Biochemist: Which surface does this 65-residue minibinder cover on its target, a bacterial DUF493 domain-containing protein?

Target: MIDYICLIFTKLISLTNKSTKSEEFYSRFEKQLKESQDWPGSYLFKFIVKDVEGEVSKLKKILKNYDGDISQKSSSNNKFISLSFKYFASNPSKIIKIYKEVSSIDSIISL

Starting binder: SKAYERRRKQVEIYINNLNYQIGEIAETGDKVKLEAAKEALKVIKAEMKGLPALKAKYDAAKAAA

Modelled complex:
């Protein structure tokens, strides 16, 4: 089941080609955010990080600079943490800034 | 109903964001991020699980109006 879903996403990546620059991605993402909800408004981040002290603490240190609510759950194999962060933002650019800051964390996947 | 539209748009965001990061993983060969991406797929699947029920409620409410 997981392998089948991975195969579907791999085909999608092949069709879109990996040449898209990060600036182009964030520009399209900002437009998508603006269309997805009203602003100001709450946004729910979901992150996956490896369950090791250095990675989780680094993520939490970045998020502590923002006034929001953290919740977390371990994966079934305890190798990863699923971390949710609810944040009230004035505009989509505030959301993009947070995604860019957390992208420096080695093991992170940001949804 | 706004619940269906909000959930659908959030799932689209999750898929688009994961696709971008999978592209980076394919270029770098980062095995740790690949495993994290597999966990992220589980999260997306869980979010998608409720969509058919929300759509049915949305379609029923729309037909009643």
């Amino acid at each position: 089941m997981i392998d089948y879903i991975c195969l579907i996403f791999t085909k999608l990546i092949s069709l879109t080609n990996k040449s898209t620059k990060s600036e182009e991605f964030y520009s399209r993402f900002e437009k998508q955010l603006k269309e997805s909800q009203d602003w100001p408004g709450s946004y729910l981040f979901k992150f996956i990080v490896k369950d090791v002290e250095g990675e989780v603490s680094k993520l939490k240190k970045i998020l502590k600079n923002y006034d929001g609510d953290i919740s977390q759950k371990s994966s079934s194999n305890n190798k990863f943490i699923s971390l949710s962060f609810k944040y009230f933002a004035s505009n989509p650019s505030k959301i993009i800034k947070i995604y860019k800051e957390v992208s420096s964390i080695d093991s992170i996947i940001s949804l | 109903s706004k619940a269906y539209e909000r959930r659908r748009k959030q799932v689209e965001i999750y898929i688009n964001n994961l696709n971008y990061q999978i592209g980076e993983i394919a270029e770098t060969g980062d095995k740790v991020k690949l495993e994290a991406a597999k966990e992220a797929l589980k999260v997306i699947k869980a979010e998608m699980k409720g969509l058919p029920a929300l759509k049915a409620k949305y379609d029923a409410a729309k037909a009643a109006a």

Structural biologist: Its first helix lies against a target helix and the C-terminal tail, while its second reaches the tail and neighbouring strands. All structures and outcomes here are computed, and none comes from an assay. Substitutions are always in the binder, and the partners they touch belong to the target.

Biochemist: We begin with lysine in place of Glu27, which grazes Lys18, and arginine in place of Glu39, which rests on Ser75 and Phe80. What is the expected outcome?

Structural biologist: Predicted binding is probably unchanged, so the parent sequence, our best so far, stays. Neither new residue holds a steady contact, suggesting that the old contacts contribute little.

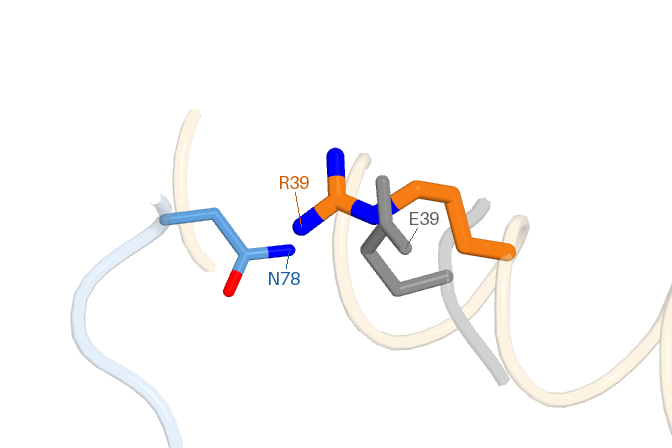
Arginine in place of Glu39 near target Asn78, with the old binder overlaid on the new pose (old side chain gray, new orange, target residues blue). Here and below, any dashes link polar atoms that lie close in one sampled model; a bond that most other predictions lack is treated as absent in the text.

Biochemist: Take glycine in place of Ala40, which touches Leu111, and glutamate in place of Asp59, which has no partner. The effect?

Structural biologist: Positive, by prediction, and both are carried forward. Gly40 skims Ile48 and Leu111, Glu59 stays free, and binder Gln10 and Ile13 gain contacts with target Tyr43 and Leu33. Removing a methyl may let the helices settle better, though neither substitution is isolated.

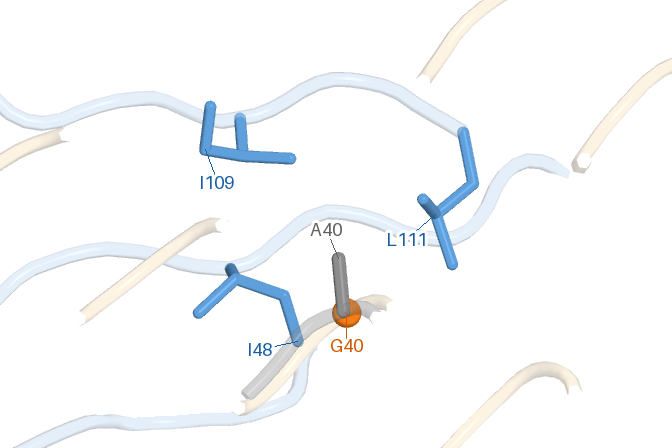
Glycine in place of Ala40, with target Ile48, Ile109 and Leu111.

Biochemist: Identify the impact of aspartate in place of both Asn16, which hydrogen-bonds to Gln32, and Val32, which brushes Lys50, Phe80 and Ser107.

Structural biologist: Predicted binding strength increases, and both join the parent sequence. Asp16 keeps the hydrogen bond, while Asp32 forms a salt bridge with Lys50. Pairing that lysine with an acid is a plausible reason, although Asp16 may contribute.

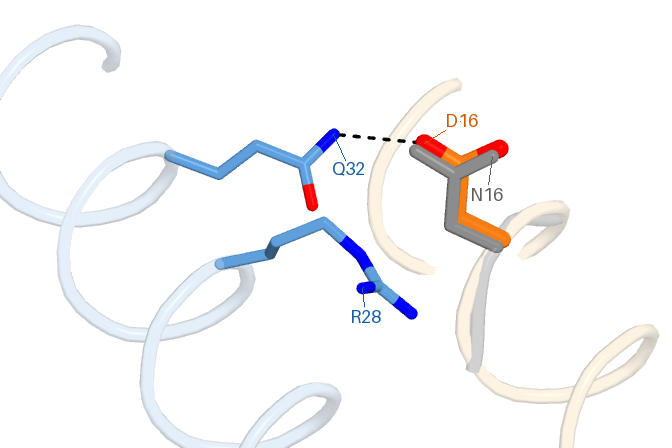
Aspartate in place of Asn16, with target Arg28 and Gln32.

Biochemist: What should we expect from histidine in place of Arg6, which touches Gln37 and hydrogen-bonds to the Ser42 backbone, plus tryptophan in place of Gly40, which skims Ile48 and Leu111?

Structural biologist: Binding is predicted to be much weaker. His6 bonds to Gln37 but misses Ser42, and Trp40 presses on Ile48 and Ser82. Binder Gln21 loses target Ile109 and Ser110, so the bulky ring may lever the binder off the tail.

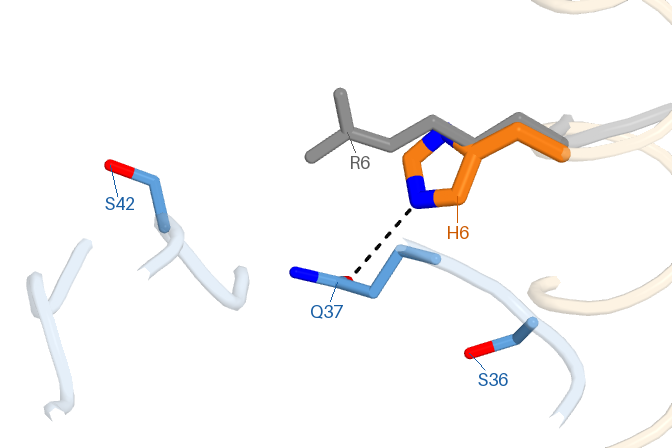
Histidine in place of Arg6, with target Ser36, Gln37 and Ser42.

Biochemist: What's the effect of glutamate in place of Ala3 and lysine in place of Gly29, a loop residue? Neither has a steady partner.

Structural biologist: Neutral in the prediction, and neither is kept. The new side chains also stay clear of the target, presumably leaving their charges in solvent.

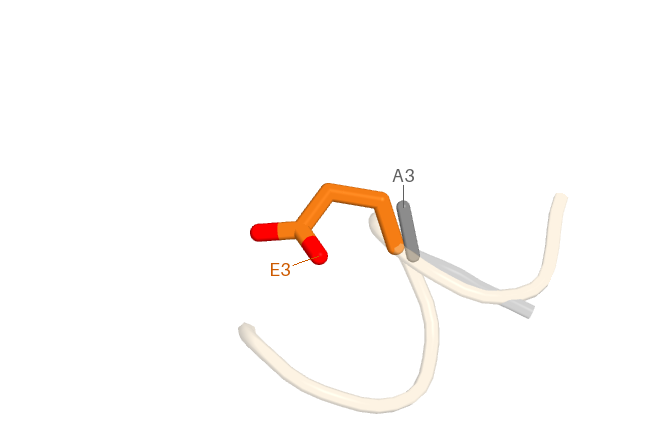
Glutamate in place of Ala3, with no target residue close enough to draw.

Biochemist: How is predicted binding strength affected by leucine in place of both Gln10, which lies against Tyr43 and hydrogen-bonds to it, and Ile22, which has no partner?

Structural biologist: It is expected to hold level, so the parent sequence stands. Leu10 still covers Tyr43, and Leu22 makes no steady contact. Nonpolar contact with the ring may offset the missing hydrogen bond.

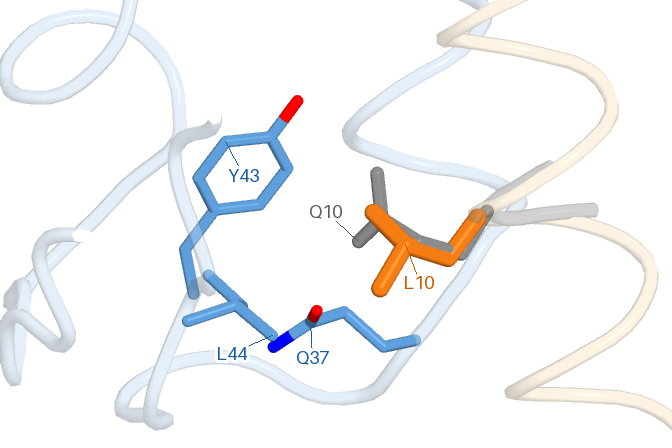
Leucine in place of Gln10, with target Gln37, Tyr43 and Leu44.

Biochemist: Ala36 sits against Phe80 and Ile109, and Ala37 against Ile109. What is expected with tryptophan in place of Ala36 and isoleucine in place of Ala37?

Structural biologist: The prediction is diminished binding. Trp36 spreads across Ile48, Lys50, Phe80, Ser107 and Ile109, but Ile37 only grazes Ile109, and binder Asp32 loses its salt bridge. This close approach seems to have little room for bulk.

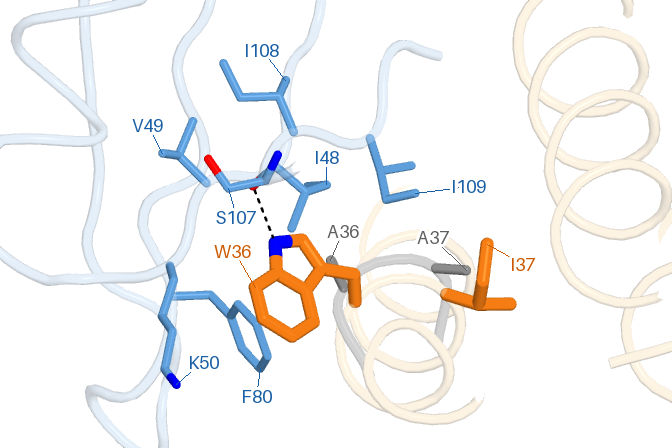
Tryptophan and isoleucine in place of Ala36 and Ala37, with target Ile48, Lys50, Phe80 and Ile109.

Biochemist: And the effect of threonine in place of Ile25, which brushes Ile109, with histidine in place of Lys33, which lies on Ser107?

Structural biologist: Strongly negative, as modelled. Thr25 still brushes Ile109, and His33 adds contact with it and a bond to the Ile108 backbone. The contacts don't explain the drop; threonine might weaken the binder's own helix.

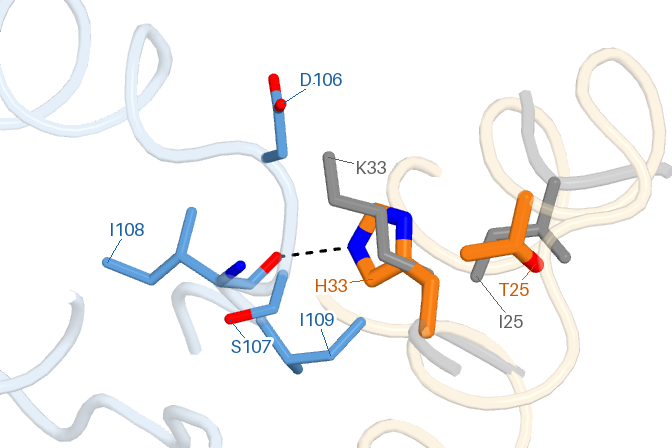
Histidine and threonine in place of Lys33 and Ile25, with target Asp106 through Ile109.

Biochemist: Identify the impact of glycine in place of Arg6, the partner of Gln37 and Ser42, and methionine in place of Ile13, which nestles against Phe29, Gln32 and Leu33.

Structural biologist: Computed binding strength decreases. Met13 keeps the same neighbours, but Gly6 merely grazes Ser36, and the binder shifts. Losing the arginine's long reach probably loosens this end.

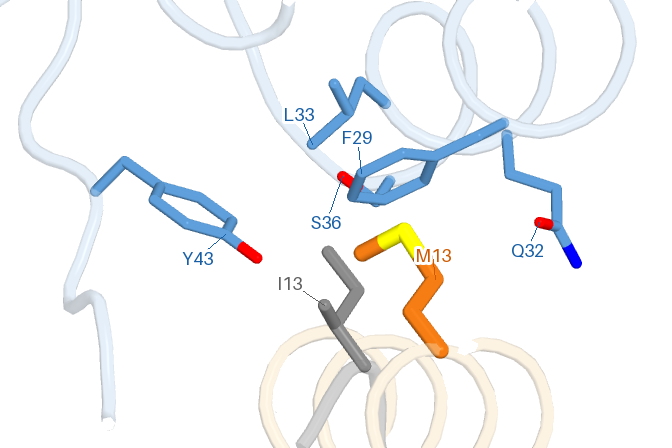
Methionine in place of Ile13, with target Phe29, Gln32 and Leu33.

Biochemist: What outcome is expected from leucine in place of Ala37, against Ile109, and valine in place of Glu39, now against Ile48, Ser75 and Phe80?

Structural biologist: A large loss of binding is predicted. Val39 retains those partners, while Leu37 hardly reaches Ile109. Enlarging position 37 again accompanies a decline, hinting at crowding, though valine's low helix propensity could also matter.

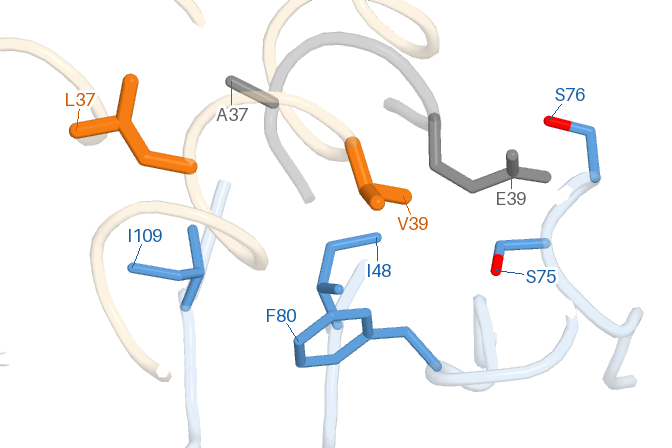
Valine and leucine in place of Glu39 and Ala37, with target Ile48, Ser75, Phe80 and Ile109.

Biochemist: Lys9 touches Ser36 and bonds to the backbone of target Glu35, and Asp16 bonds to Gln32. The effect of histidine in place of Lys9 and glutamate in place of Asp16?

Structural biologist: Negative, by prediction. Both hydrogen bonds disappear: His9 retains only Ser36, and Glu16 skims Phe25 and Gln32. Glutamate may be too long to meet Gln32 properly.

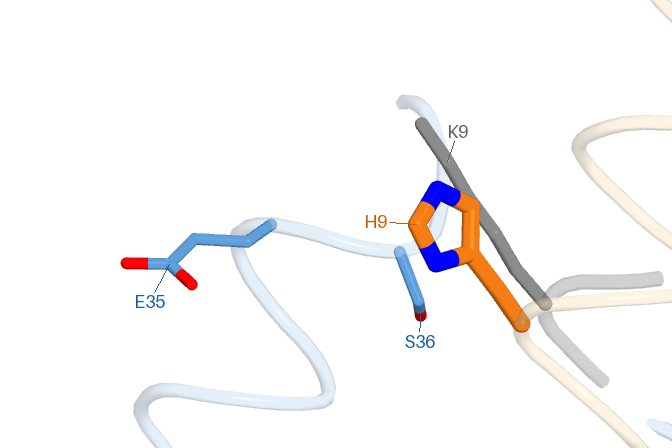
Histidine in place of Lys9 near target Glu35 and Ser36, with the old binder overlaid on the new pose.

Biochemist: What happens to modelled binding strength with phenylalanine in place of Tyr20, which rests on Lys21 and Phe25, and threonine in place of Glu39, on Ile48, Ser75 and Phe80?

Structural biologist: It is expected to stay about the same, so neither is adopted. Phe20 keeps both partners, and Thr39 only Ile48. The ring at position 20 apparently suffices without its hydroxyl.

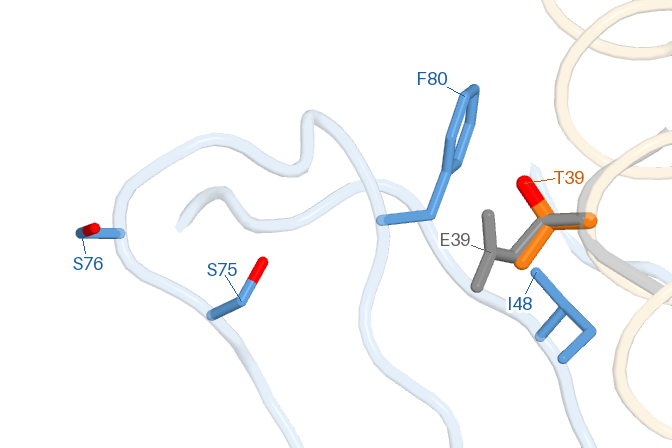
Threonine in place of Glu39, with target Ile48, Ser75, Ser76 and Phe80.

Biochemist: Tyr14 lies on Lys46 and Leu111 and bonds to the Leu44 backbone. What is expected from arginine in place of Tyr14, plus alanine in place of Gly40, beside Ile48 and Leu111?

Structural biologist: Predicted binding is far weaker. Arg14 keeps those contacts but brings positive charge next to Lys46, and binder Gln10 leaves Tyr43. Repulsion is a likely cause, although Ala40, still just skimming its neighbours, may share responsibility.

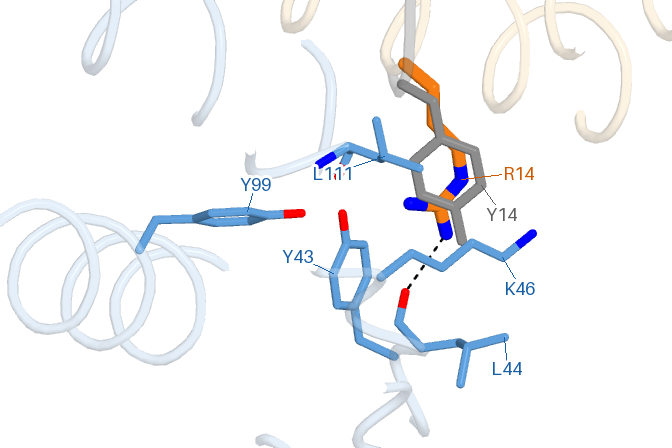
Arginine in place of Tyr14, with target Tyr43, Leu44, Lys46 and Leu111.

Biochemist: What's the effect of arginine in place of Lys9, at target Glu35 and Ser36, with leucine in place of Asn17, against Phe25, Phe29 and Leu111?

Structural biologist: Sharply negative in the prediction. Arg9 preserves its contacts and Leu17 adds Tyr99 and Ser110, yet binder Gln10 and Tyr14 lose their hydrogen bonds. Leucine may wedge into a site better suited to a compact polar residue.

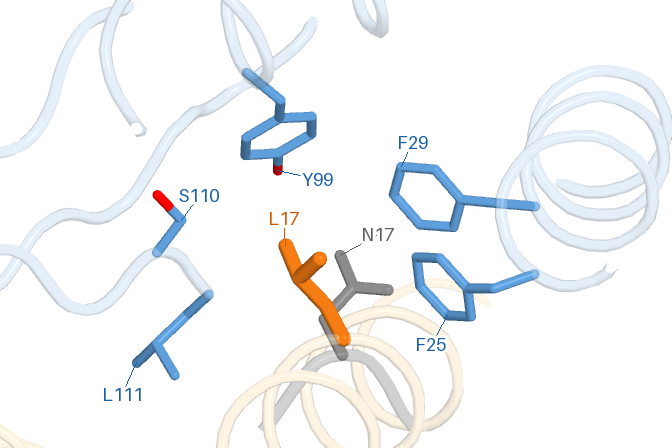
Leucine in place of Asn17, with target Phe25, Phe29, Tyr99 and Leu111.

Biochemist: Identify the impact of isoleucine in place of Tyr14, the partner of Leu44, Lys46 and Leu111, and asparagine in place of Lys33, on Ser107.

Structural biologist: Predicted binding strength falls steeply. Asn33 adds a bond to the Asp106 backbone, but Ile14 retains only Leu111, and the binder moves. Tyrosine's combination of ring and hydroxyl may be what positions the first helix.

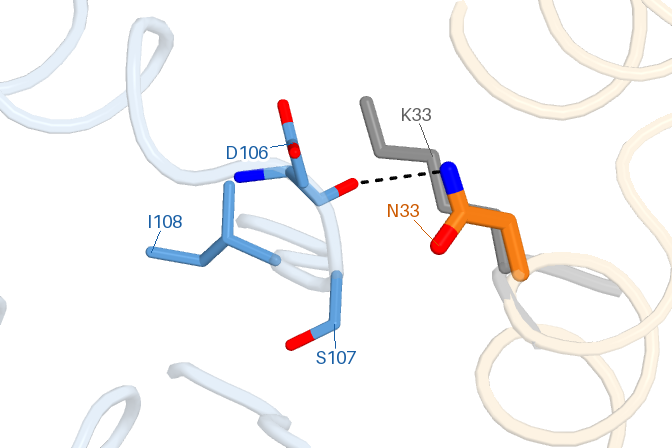
Asparagine in place of Lys33 near target Asp106, Ser107 and Ile108, with the old binder overlaid on the new pose.

Biochemist: What is the expected outcome of aspartate in place of Ala53, in the third helix, and valine in place of the terminal Ala65? Neither touches the target.

Structural biologist: Binding is predicted to improve, and both enter the parent sequence. Neither gains a partner, though binder Asn17 now bonds to target Arg28, and binder Lys33 to the Ile108 backbone. Any benefit seems indirect, and its cause is unclear.

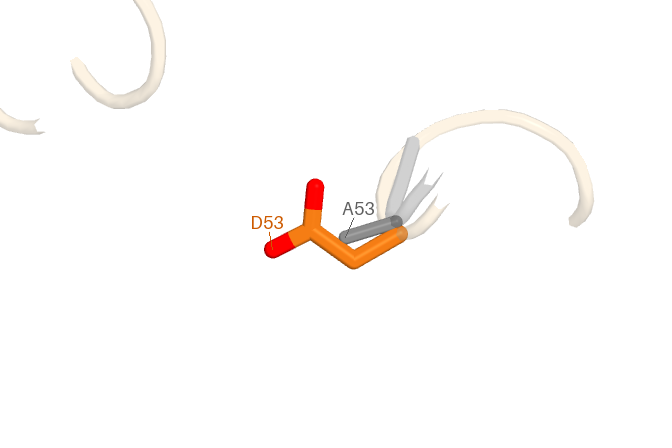
Aspartate in place of Ala53, with no target residue close enough to draw.

Biochemist: And the effect of serine in place of Lys9, at target Glu35 and Ser36, with aspartate in place of Glu39, on Ile48 and Ser75?

Structural biologist: Neutral, as computed, so this step isn't kept. Ser9 gives up the backbone bond, and Asp39 touches its surroundings only lightly. Both positions look forgiving, which casts more suspicion on the earlier Glu16 and Leu37.

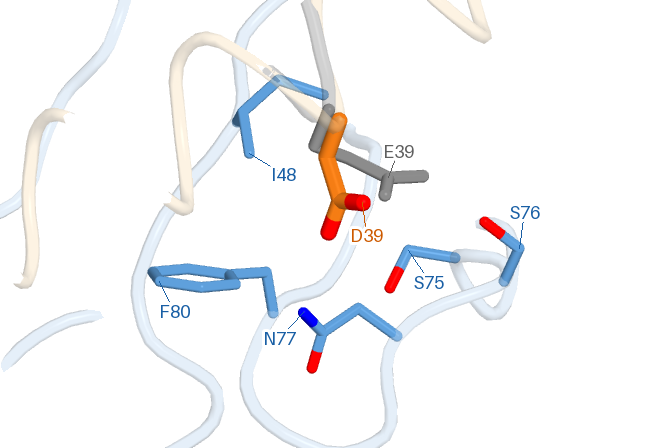
Aspartate in place of Glu39, with target Ile48, Ser75, Ser76, Asn77 and Phe80.

Biochemist: Which design comes out best overall?

Structural biologist: The one carrying Asp16, Asp32, Gly40, Asp53, Glu59 and Val65. It is predicted to bind far better than the start, with a confidently modelled interface.

Final binder: SKAYERRRKQVEIYIDNLNYQIGEIAETGDKDKLEAAKEGLKVIKAEMKGLPDLKAKYEAAKAAV

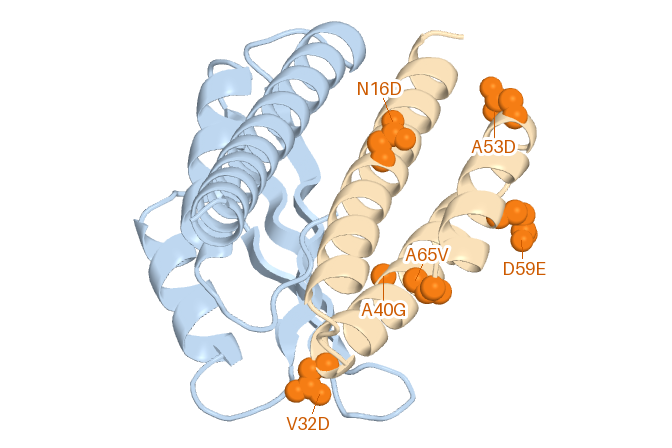
The final complex, with the target pale blue, the binder pale orange and side chains that differ from the start as orange spheres.

Biochemist: So what does this target want from a binder?

Structural biologist: On the first helix, the predictions favor a long hydrogen-bond donor at position 6 for target Ser42, a hydrophobic residue at 13 against Phe29 and Leu33, and tyrosine at 14 across Lys46 and Leu111. They favor short polar residues at 16 and 17, facing the target helix, an aromatic at 20 on Phe25, and glutamine at 21 for the Ser110 backbone.

On the second helix, they favor an acid at 32 for target Lys50, lysine at 33 along the tail, and very small residues at 36, 37 and 40, near Phe80, Ile109 and Leu111. Positions 9, 10 and 39 allow some variety. Since substitutions come in pairs, each preference is an inference, but the predictions argue against bulk over the tail, positive charge beside target Lys46, and trading existing hydrogen bonds for extra contact.